Edits to a nanobody against a myxobacterial CPCC domain protein

Target, a cysteine-rich CPCC domain-containing protein from Myxococcales (possibly a single domain of it): MARRRRTYQREHREDDRRSPEETALLREHAERRRAFEDALEASNTLHGKELCPCCGLPTLTSRGDYETCVVCLWEDAGGEGDPRRVAPPNYVSLERARIAVAAHLRAYEAVHGGLLRGGVDPLVRAIKRFEGRLSRAEAALDRDDFAANLAQILSA

Starting nanobody: QVQLVESGGGLVQAGGSLRLSCAASGFTSRIRYAYWYRQAPGKEREWVAAIDVGTGYSRYADSVKGRFTISRDNAKNTVYLQMNSLKPEDTAVYYCNVLAILALFEYEFYWGQGTQVTVSA

Backbone model:
Amino acid sequence: MARRRRTYQREHREDDRRSPEETALLREHAERRRAFEDALEASNTLHGKELCPCCGLPTLTSRGDYETCVVCLWEDAGGEGDPRRVAPPNYVSLERARIAVAAHLRAYEAVHGGLLRGGVDPLVRAIKRFEGRLSRAEAALDRDDFAANLAQILSA
Amino acid sequence: QVQLVESGGGLVQAGGSLRLSCAASGFTSRIRYAYWYRQAPGKEREWVAAIDVGTGYSRYADSVKGRFTISRDNAKNTVYLQMNSLKPEDTAVYYCNVLAILALFEYEFYWGQGTQVTVSA
Repeated sequence: MARRRRTYQREHREDDRRSPEETALLREHAERRRAFEDALEASNTLHGKELCPCCGLPTLTSRGDYETCVVCLWEDAGGEGDPRRVAPPNYVSLERARIAVAAHLRAYEAVHGGLLRGGVDPLVRAIKRFEGRLSRAEAALDRDDFAANLAQILSA
Repeated sequence: QVQLVESGGGLVQAGGSLRLSCAASGFTSRIRYAYWYRQAPGKEREWVAAIDVGTGYSRYADSVKGRFTISRDNAKNTVYLQMNSLKPEDTAVYYCNVLAILALFEYEFYWGQGTQVTVSA
């Protein structure tokens, strides 16, 4: 396993102060998460999905069970109360992961369009189909490029 | 040493064309997305175009659709903005911006220094 290759030195070199761009990305994370919350509440379909605390997408079946988000690969240990804490299982803070994922999602949406453009129901169905393919070994998660995971979800 | 070098700006008459280049060098990580932004005097910086470098998919601001084309040449590690049917309102400093993926949950934005485009009536 490559877990020992992670280093907290990059976390210790980051200032507690965020750049204006990082602040905007965290705002975008919050806005995206709220948009998905609203869309799930408005749906008449019981999807059985919870939002990933890192990417805000409806990729989890429950919170706090160490489930891996099939989009951003965040392993959900449940806690969101200290987003700057660096600990297992991810060895990166939730705040830093949210910034990175929000940057990628902004970039993805700028090219491919908004993830809610067709409504939340088709997206959840696509996620469930991809999960099925993963369980049957007919697909694999890209561990280095989560935009590739989105592409697999949305092309199926 | 990571560098983005923009070129191709200049003075052109309305209706003319320019091609901007953004040459990337020194990258050890994968450039995944590239963007063009512009900023006119006294205005906020605005997004113009974006490209997924891996697939070639592109998207444009409404104000430039049909006139501007973003493209890339992966062998040269270069992104282009072809600007046709230029209007005086296209006058701005044009900036190249790239998102590079370093590792899971690690990214960096890199900005060029900008190139001036001036469209005279």

The site centred on a target helix running through Ala97 to His112, flanked by strand residues Leu73 and Trp74 and an acidic loop around Asp145. All three nanobody CDRs touched the site. Residues are numbered sequentially along each chain, not by an antibody scheme. The structures and changes in binding described here were computed, not measured. Each round edited the best design so far, the incumbent, and was compared with it.

Round 1 made F105S in CDR3, where the binder's Phe105 lay against target Cys72, Trp74, Val92, Ala97 and Val101. The edit was predicted to weaken binding greatly. No reliable bound arrangement emerged, probably because a small polar serine could not fill this hydrophobic pocket.

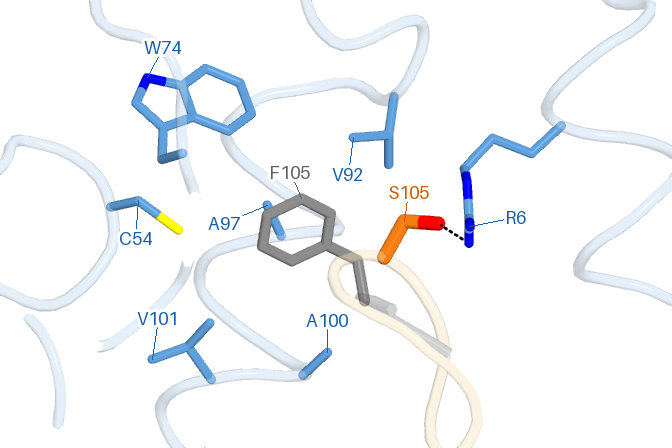
F105S near target Trp74, Val92, Ala97 and Val101, with the old side chain gray, the new one orange and target residues blue. Each close-up shows one of several predicted models, with close polar atoms joined by dashes; a bond that most other predictions lack is treated as absent in the text.

Round 2 tried Y57L/F105L, replacing both that phenylalanine and CDR2 Tyr57, which rested on target His112. The result was a large predicted loss. The complex could not be modelled with confidence, and the round did not separate the effects of removing the two rings.

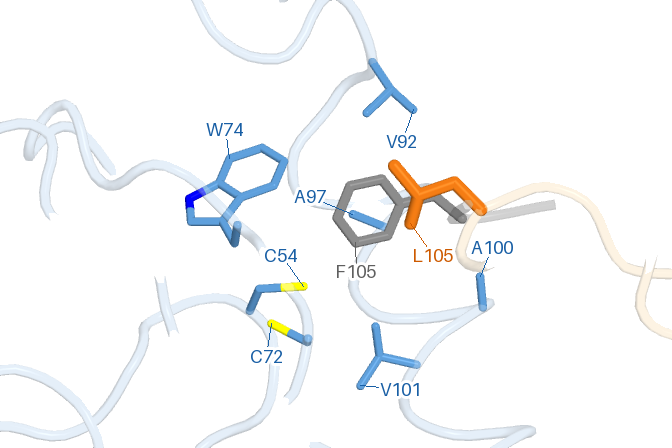
F105L from round 2, with target Cys72, Trp74, Val92 and Val101.

Round 3 applied F105L alone to the residue in the target's Trp74 pocket. The predicted effect was strongly negative, again without a dependable pose. This edit was thus sufficient for a large loss, suggesting that the pocket needed an aromatic ring's size or flat shape as well as hydrophobicity.

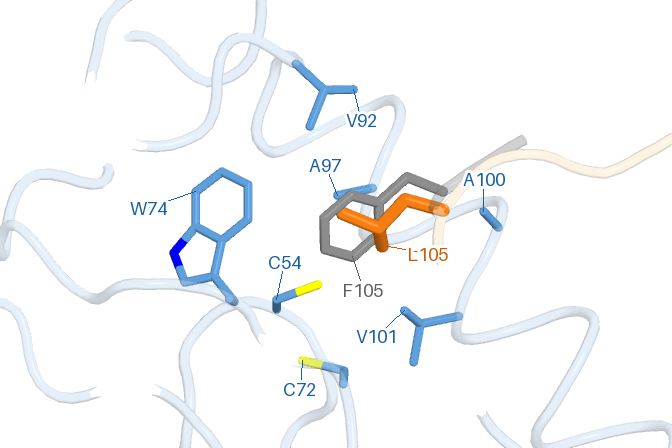
F105L from round 3, with target Trp74, Val92, Ala97 and Val101.

Round 4 combined I101S/F105M in CDR3, where Ile101 touched target His104 and Phe105 occupied the pocket. The pair was predicted to diminish binding sharply, and the nanobody's placement was uncertain. Flexible methionine may have been a poor substitute for the ring, but the loss of isoleucine could also have contributed.

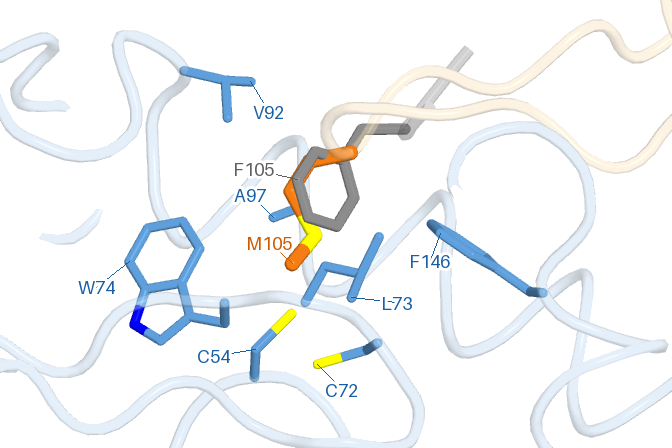
F105M beside target Cys72, Leu73, Trp74 and Phe146.

Round 5 introduced A50I in CDR2, where Ala50 only grazed target Ala110 and Val111. A large predicted gain followed, and the variant became the incumbent. Ile50 packed against target Ala107, Ala110 and Val111, while the binder's Tyr35 lost contact with Ala107. The branched side chain probably filled space over this nonpolar helix face that alanine had left empty.

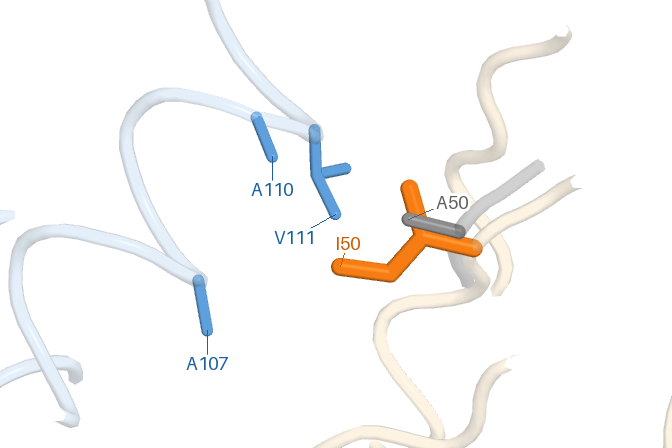
A50I facing target Ala107, Ala110 and Val111.

Round 6 tested I50L/Y107N, changing that isoleucine and CDR3 Tyr107, which lay across target Ile99, Ala100 and Ala103. Together they were predicted to weaken binding. Leu50 missed target Ala107, and Asn107 retained only Ala100, hydrogen bonding to its backbone. That bond and a new contact between binder Phe105 and target Phe146 apparently did not offset the lost packing, though neither edit could be blamed individually.

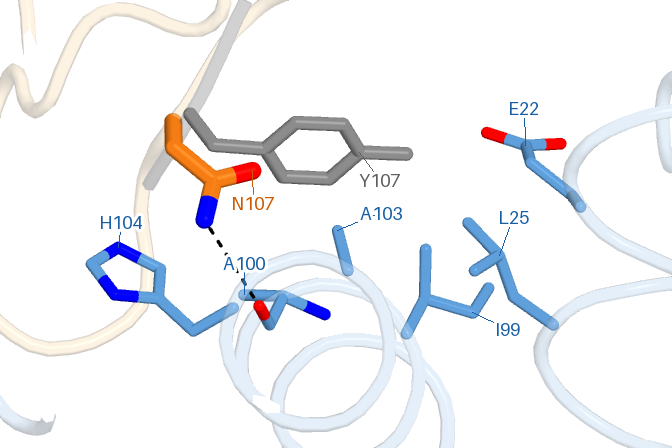
Y107N near target Ile99, Ala100 and Ala103.

Round 7 made Y107F, removing only the hydroxyl from the ring over target Ile99, Ala100 and Ala103. Predicted binding was essentially unchanged, so tyrosine stayed. Phe107 kept the same partners, implying that the hydroxyl added little.

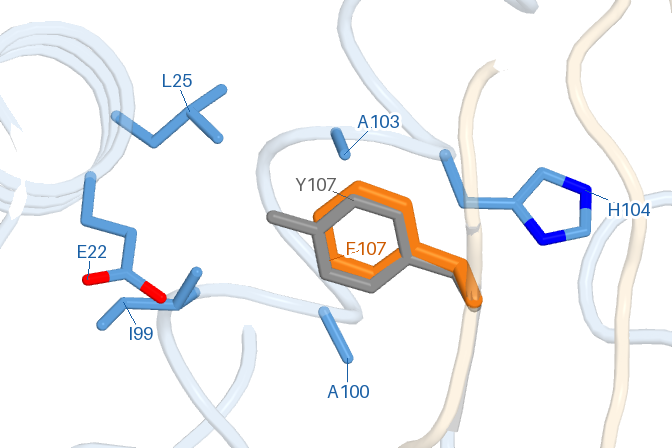
Y107F with target Leu25, Ile99, Ala100 and Ala103.

Round 8 placed Y33T in CDR1, where Tyr33 packed against target Ala107, Tyr108 and Val111. The predicted effect was strongly negative. Thr33 made no lasting contact and the nanobody shifted. Binder Arg32 moved its packing from target Asp145 to His104, binder Phe109 gained contact with target Glu21, and binder Asp52 lost its hydrogen bond to target His112. Threonine was probably too short to brace the nanobody against the helix.

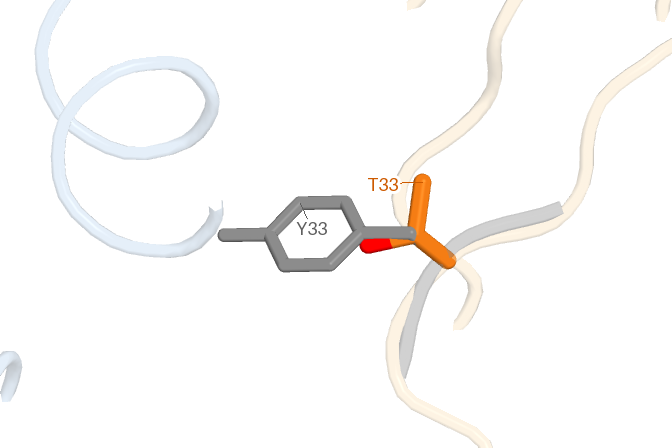
Y33T, with the two binders superimposed and no target residue near enough to be drawn.

Round 9 revisited F105L in the target's Trp74 pocket, now with Ile50 present in the binder. It was predicted to diminish binding, though less severely than before. Leu105 touched target Trp74, Val92 and Ala97 but no longer reached Cys72 or Val101, consistent with an underfilled pocket. Ile50 may have helped preserve the pose this time.

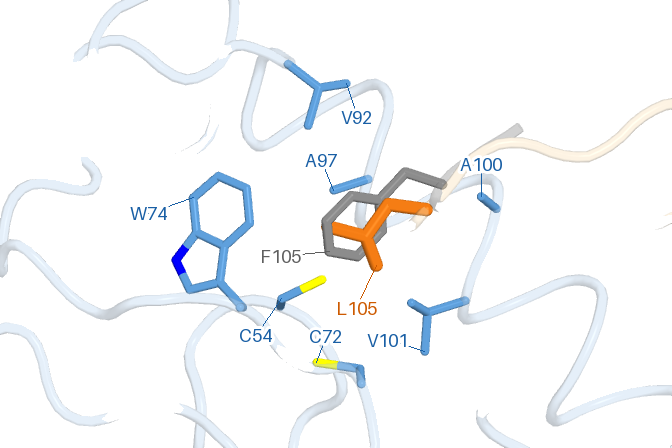
F105L from round 9, with target Cys72, Trp74, Ala97 and Val101.

Round 10 tried R59Y in CDR2, where Arg59 leaned on target Val111. There was no clear predicted change, and the edit was dropped. Tyr59 only brushed target Ala110 and Val111, so its ring seemed to find little to cover. Binder Arg30 and Leu99 also lost packing against target Asp145 and His104, respectively.

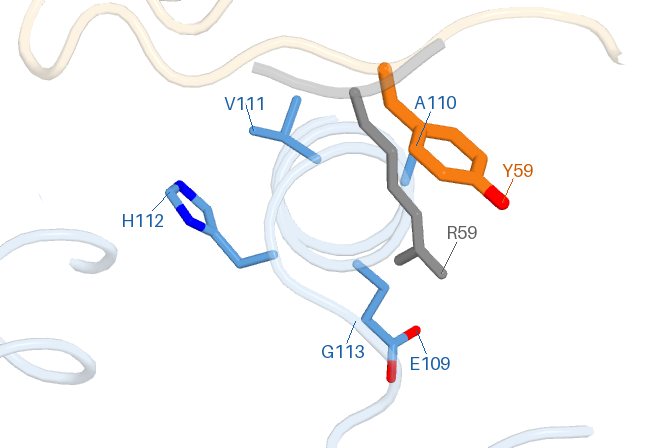
R59Y near target Ala110, Val111 and His112.

Round 11 replaced the same arginine, beside target Val111, through R59S. The predicted effect was again neutral, and arginine remained. Ser59 touched Val111 and hydrogen bonded to the target backbone at Ala110. With three very different side chains performing alike, this position appeared permissive.

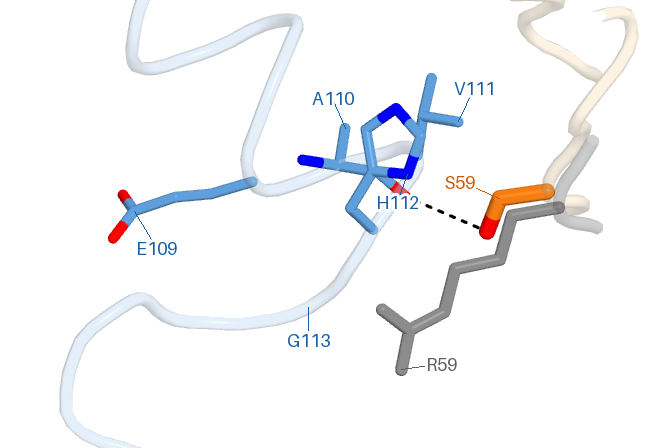
R59S near target Glu109, Ala110 and Val111.

Round 12 made Y33D at the ring covering target Ala107, Tyr108 and Val111. Binding was predicted to weaken greatly, and no trustworthy complex was obtained. Like threonine, aspartate lacked the ring's reach, and it would also have brought a charge to a largely nonpolar surface.

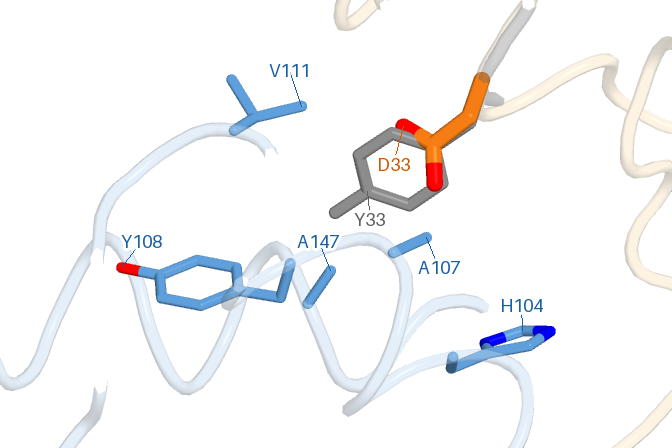
Y33D laid onto the incumbent's pose, with target Ala107, Tyr108 and Val111.

Round 13 introduced L99F in CDR3, where Leu99 touched target His104. The edit was predicted to strengthen binding and was carried forward alongside A50I. Phe99 packed against both Ala103 and His104 of the target, although binder Ile50 lost contact with target Ala107. The broader ring probably covered the middle of the helix more fully.

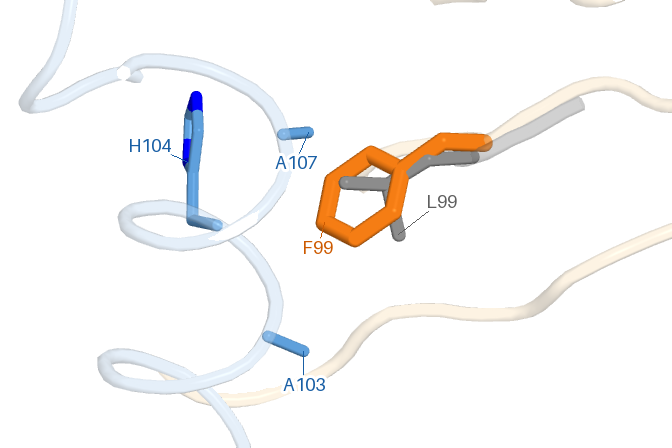
L99F facing target Ala103, His104 and Ala107.

Round 14 tested V53S at a CDR2 residue with no persistent target contact. Predicted binding stayed about level, and the incumbent was retained. Ser53 likewise made no lasting contact, which probably explained the tolerance. Nearby, binder Asp52 and Thr55 gained packing against target Val111 and His112, respectively, without evident benefit.

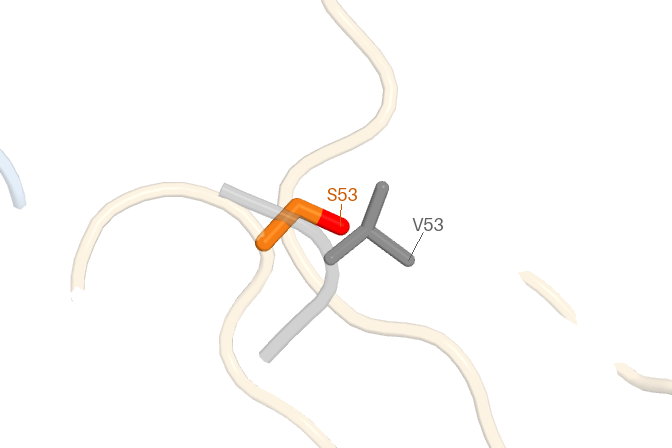
V53S, with no target residue close enough to be drawn.

Round 15 paired T55D/L104R. In CDR2, Thr55 skimmed target His112, and in CDR3, Leu104 rested on target Leu73. The pair was predicted to boost binding, and both edits entered the incumbent. Asp55 hydrogen bonded to His112. Arg104 kept the Leu73 packing, hydrogen bonded to that residue's backbone, reached target Phe146 and made a backbone hydrogen bond with target Asp144. These additions apparently outweighed any repulsion from nearby target Arg143, but the gain could not be assigned to either edit alone.

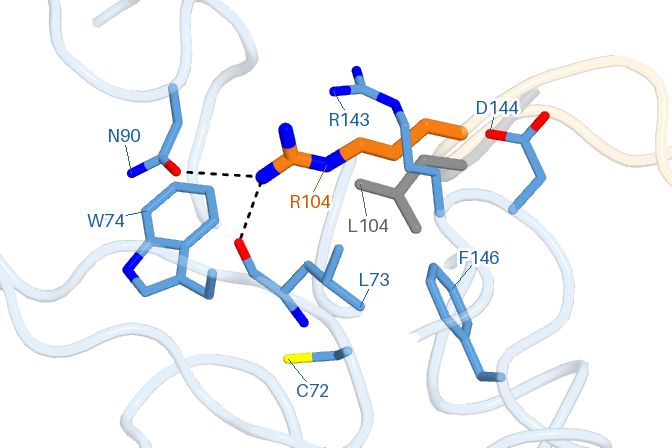
L104R among target Leu73, Arg143, Asp144 and Phe146.

Round 16 made R32N/Y33F in CDR1. Arg32 formed a salt bridge with target Asp145 and packed against it and Ala147, while Tyr33 covered target Ala107, Tyr108 and Val111. The outcome was a predicted loss. Phe33 preserved its packing and added target His104, whereas Asn32 made only a hydrogen bond to Asp145. Losing the charge pair was the likelier cause, although a role for the tyrosine hydroxyl was not excluded.

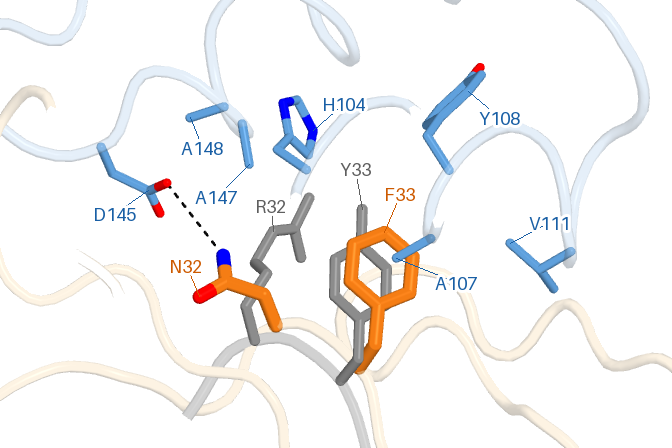
R32N/Y33F with target His104, Tyr108, Val111, Asp145 and Ala147.

Round 17 combined R32K/I101V, altering the same arginine and Ile101, which by then packed against target His104, Asp144 and Asp145. The predicted effect was negative. Lys32 kept the Asp145 salt bridge but lost target Ala147, Val101 made only marginal contact, and binder Arg30 lost its own bridge to Asp145. Either conservative edit, or both, may have loosened the fit against the acidic loop.

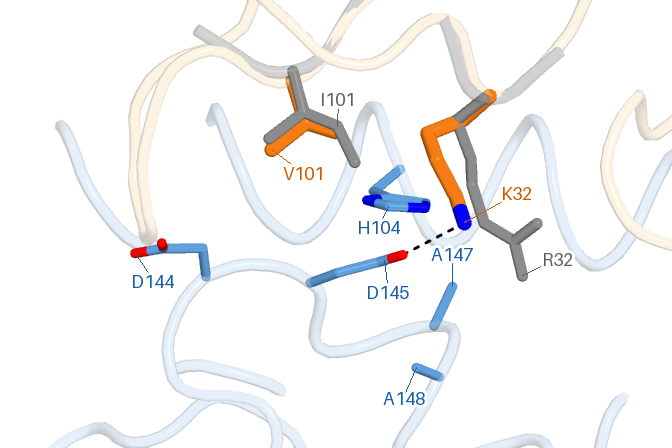
R32K/I101V with target His104, Asp144, Asp145 and Ala147.

Round 18 applied Y57F to the CDR2 ring resting on target His112. No appreciable change in binding was predicted, and tyrosine was kept. Phe57 touched both His112 and Val111 of the target, suggesting that the hydroxyl was dispensable.

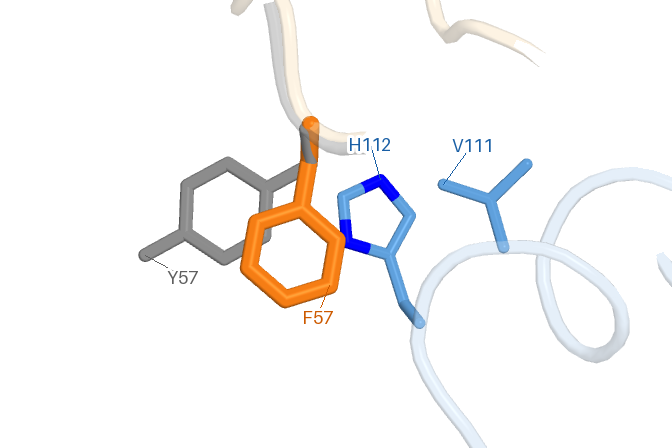
Y57F beside target Val111 and His112.

The best design was the incumbent from round 15, carrying A50I/T55D/L99F/L104R. Its interface was modelled with confidence, and it was predicted to bind far more strongly than the starting nanobody.

Final nanobody: QVQLVESGGGLVQAGGSLRLSCAASGFTSRIRYAYWYRQAPGKEREWVAIIDVGDGYSRYADSVKGRFTISRDNAKNTVYLQMNSLKPEDTAVYYCNVFAILARFEYEFYWGQGTQVTVSA

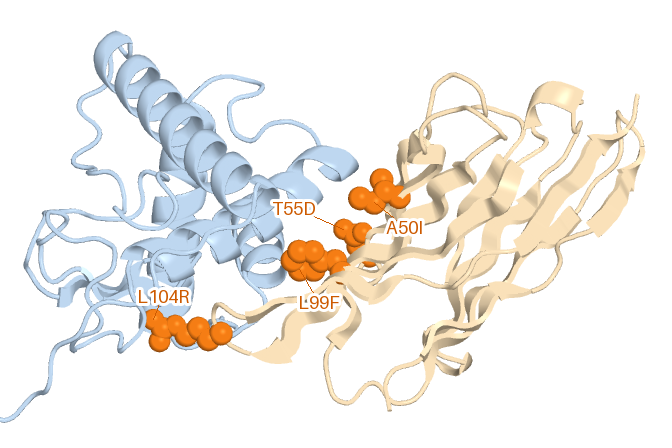
The final complex, with the target pale blue, the binder pale orange and side chains that differ from the start shown as orange spheres.

Overall, the predictions favored broad nonpolar coverage of the target helix and its neighbouring pocket. On the binder, this meant phenylalanine at 105 in the target's Trp74 pocket, an aromatic ring at 33 over target Tyr108 and Val111, isoleucine rather than alanine at 50, and phenylalanine rather than leucine at 99 against target Ala103 and His104. Either tyrosine or phenylalanine served at binder positions 57 and 107, while 53 and 59 tolerated the changes tried.

Around that core, the predictions favored keeping binder Arg30, Arg32 and Ile101 against the target's Asp145 loop, and adding Asp55 near target His112 together with Arg104 near target Leu73. That support came from paired edits, which left the individual contributions uncertain. The changes to avoid were a nonaromatic residue at binder position 105, a short polar or acidic one at 33, and edits that reduced contact with the acidic loop.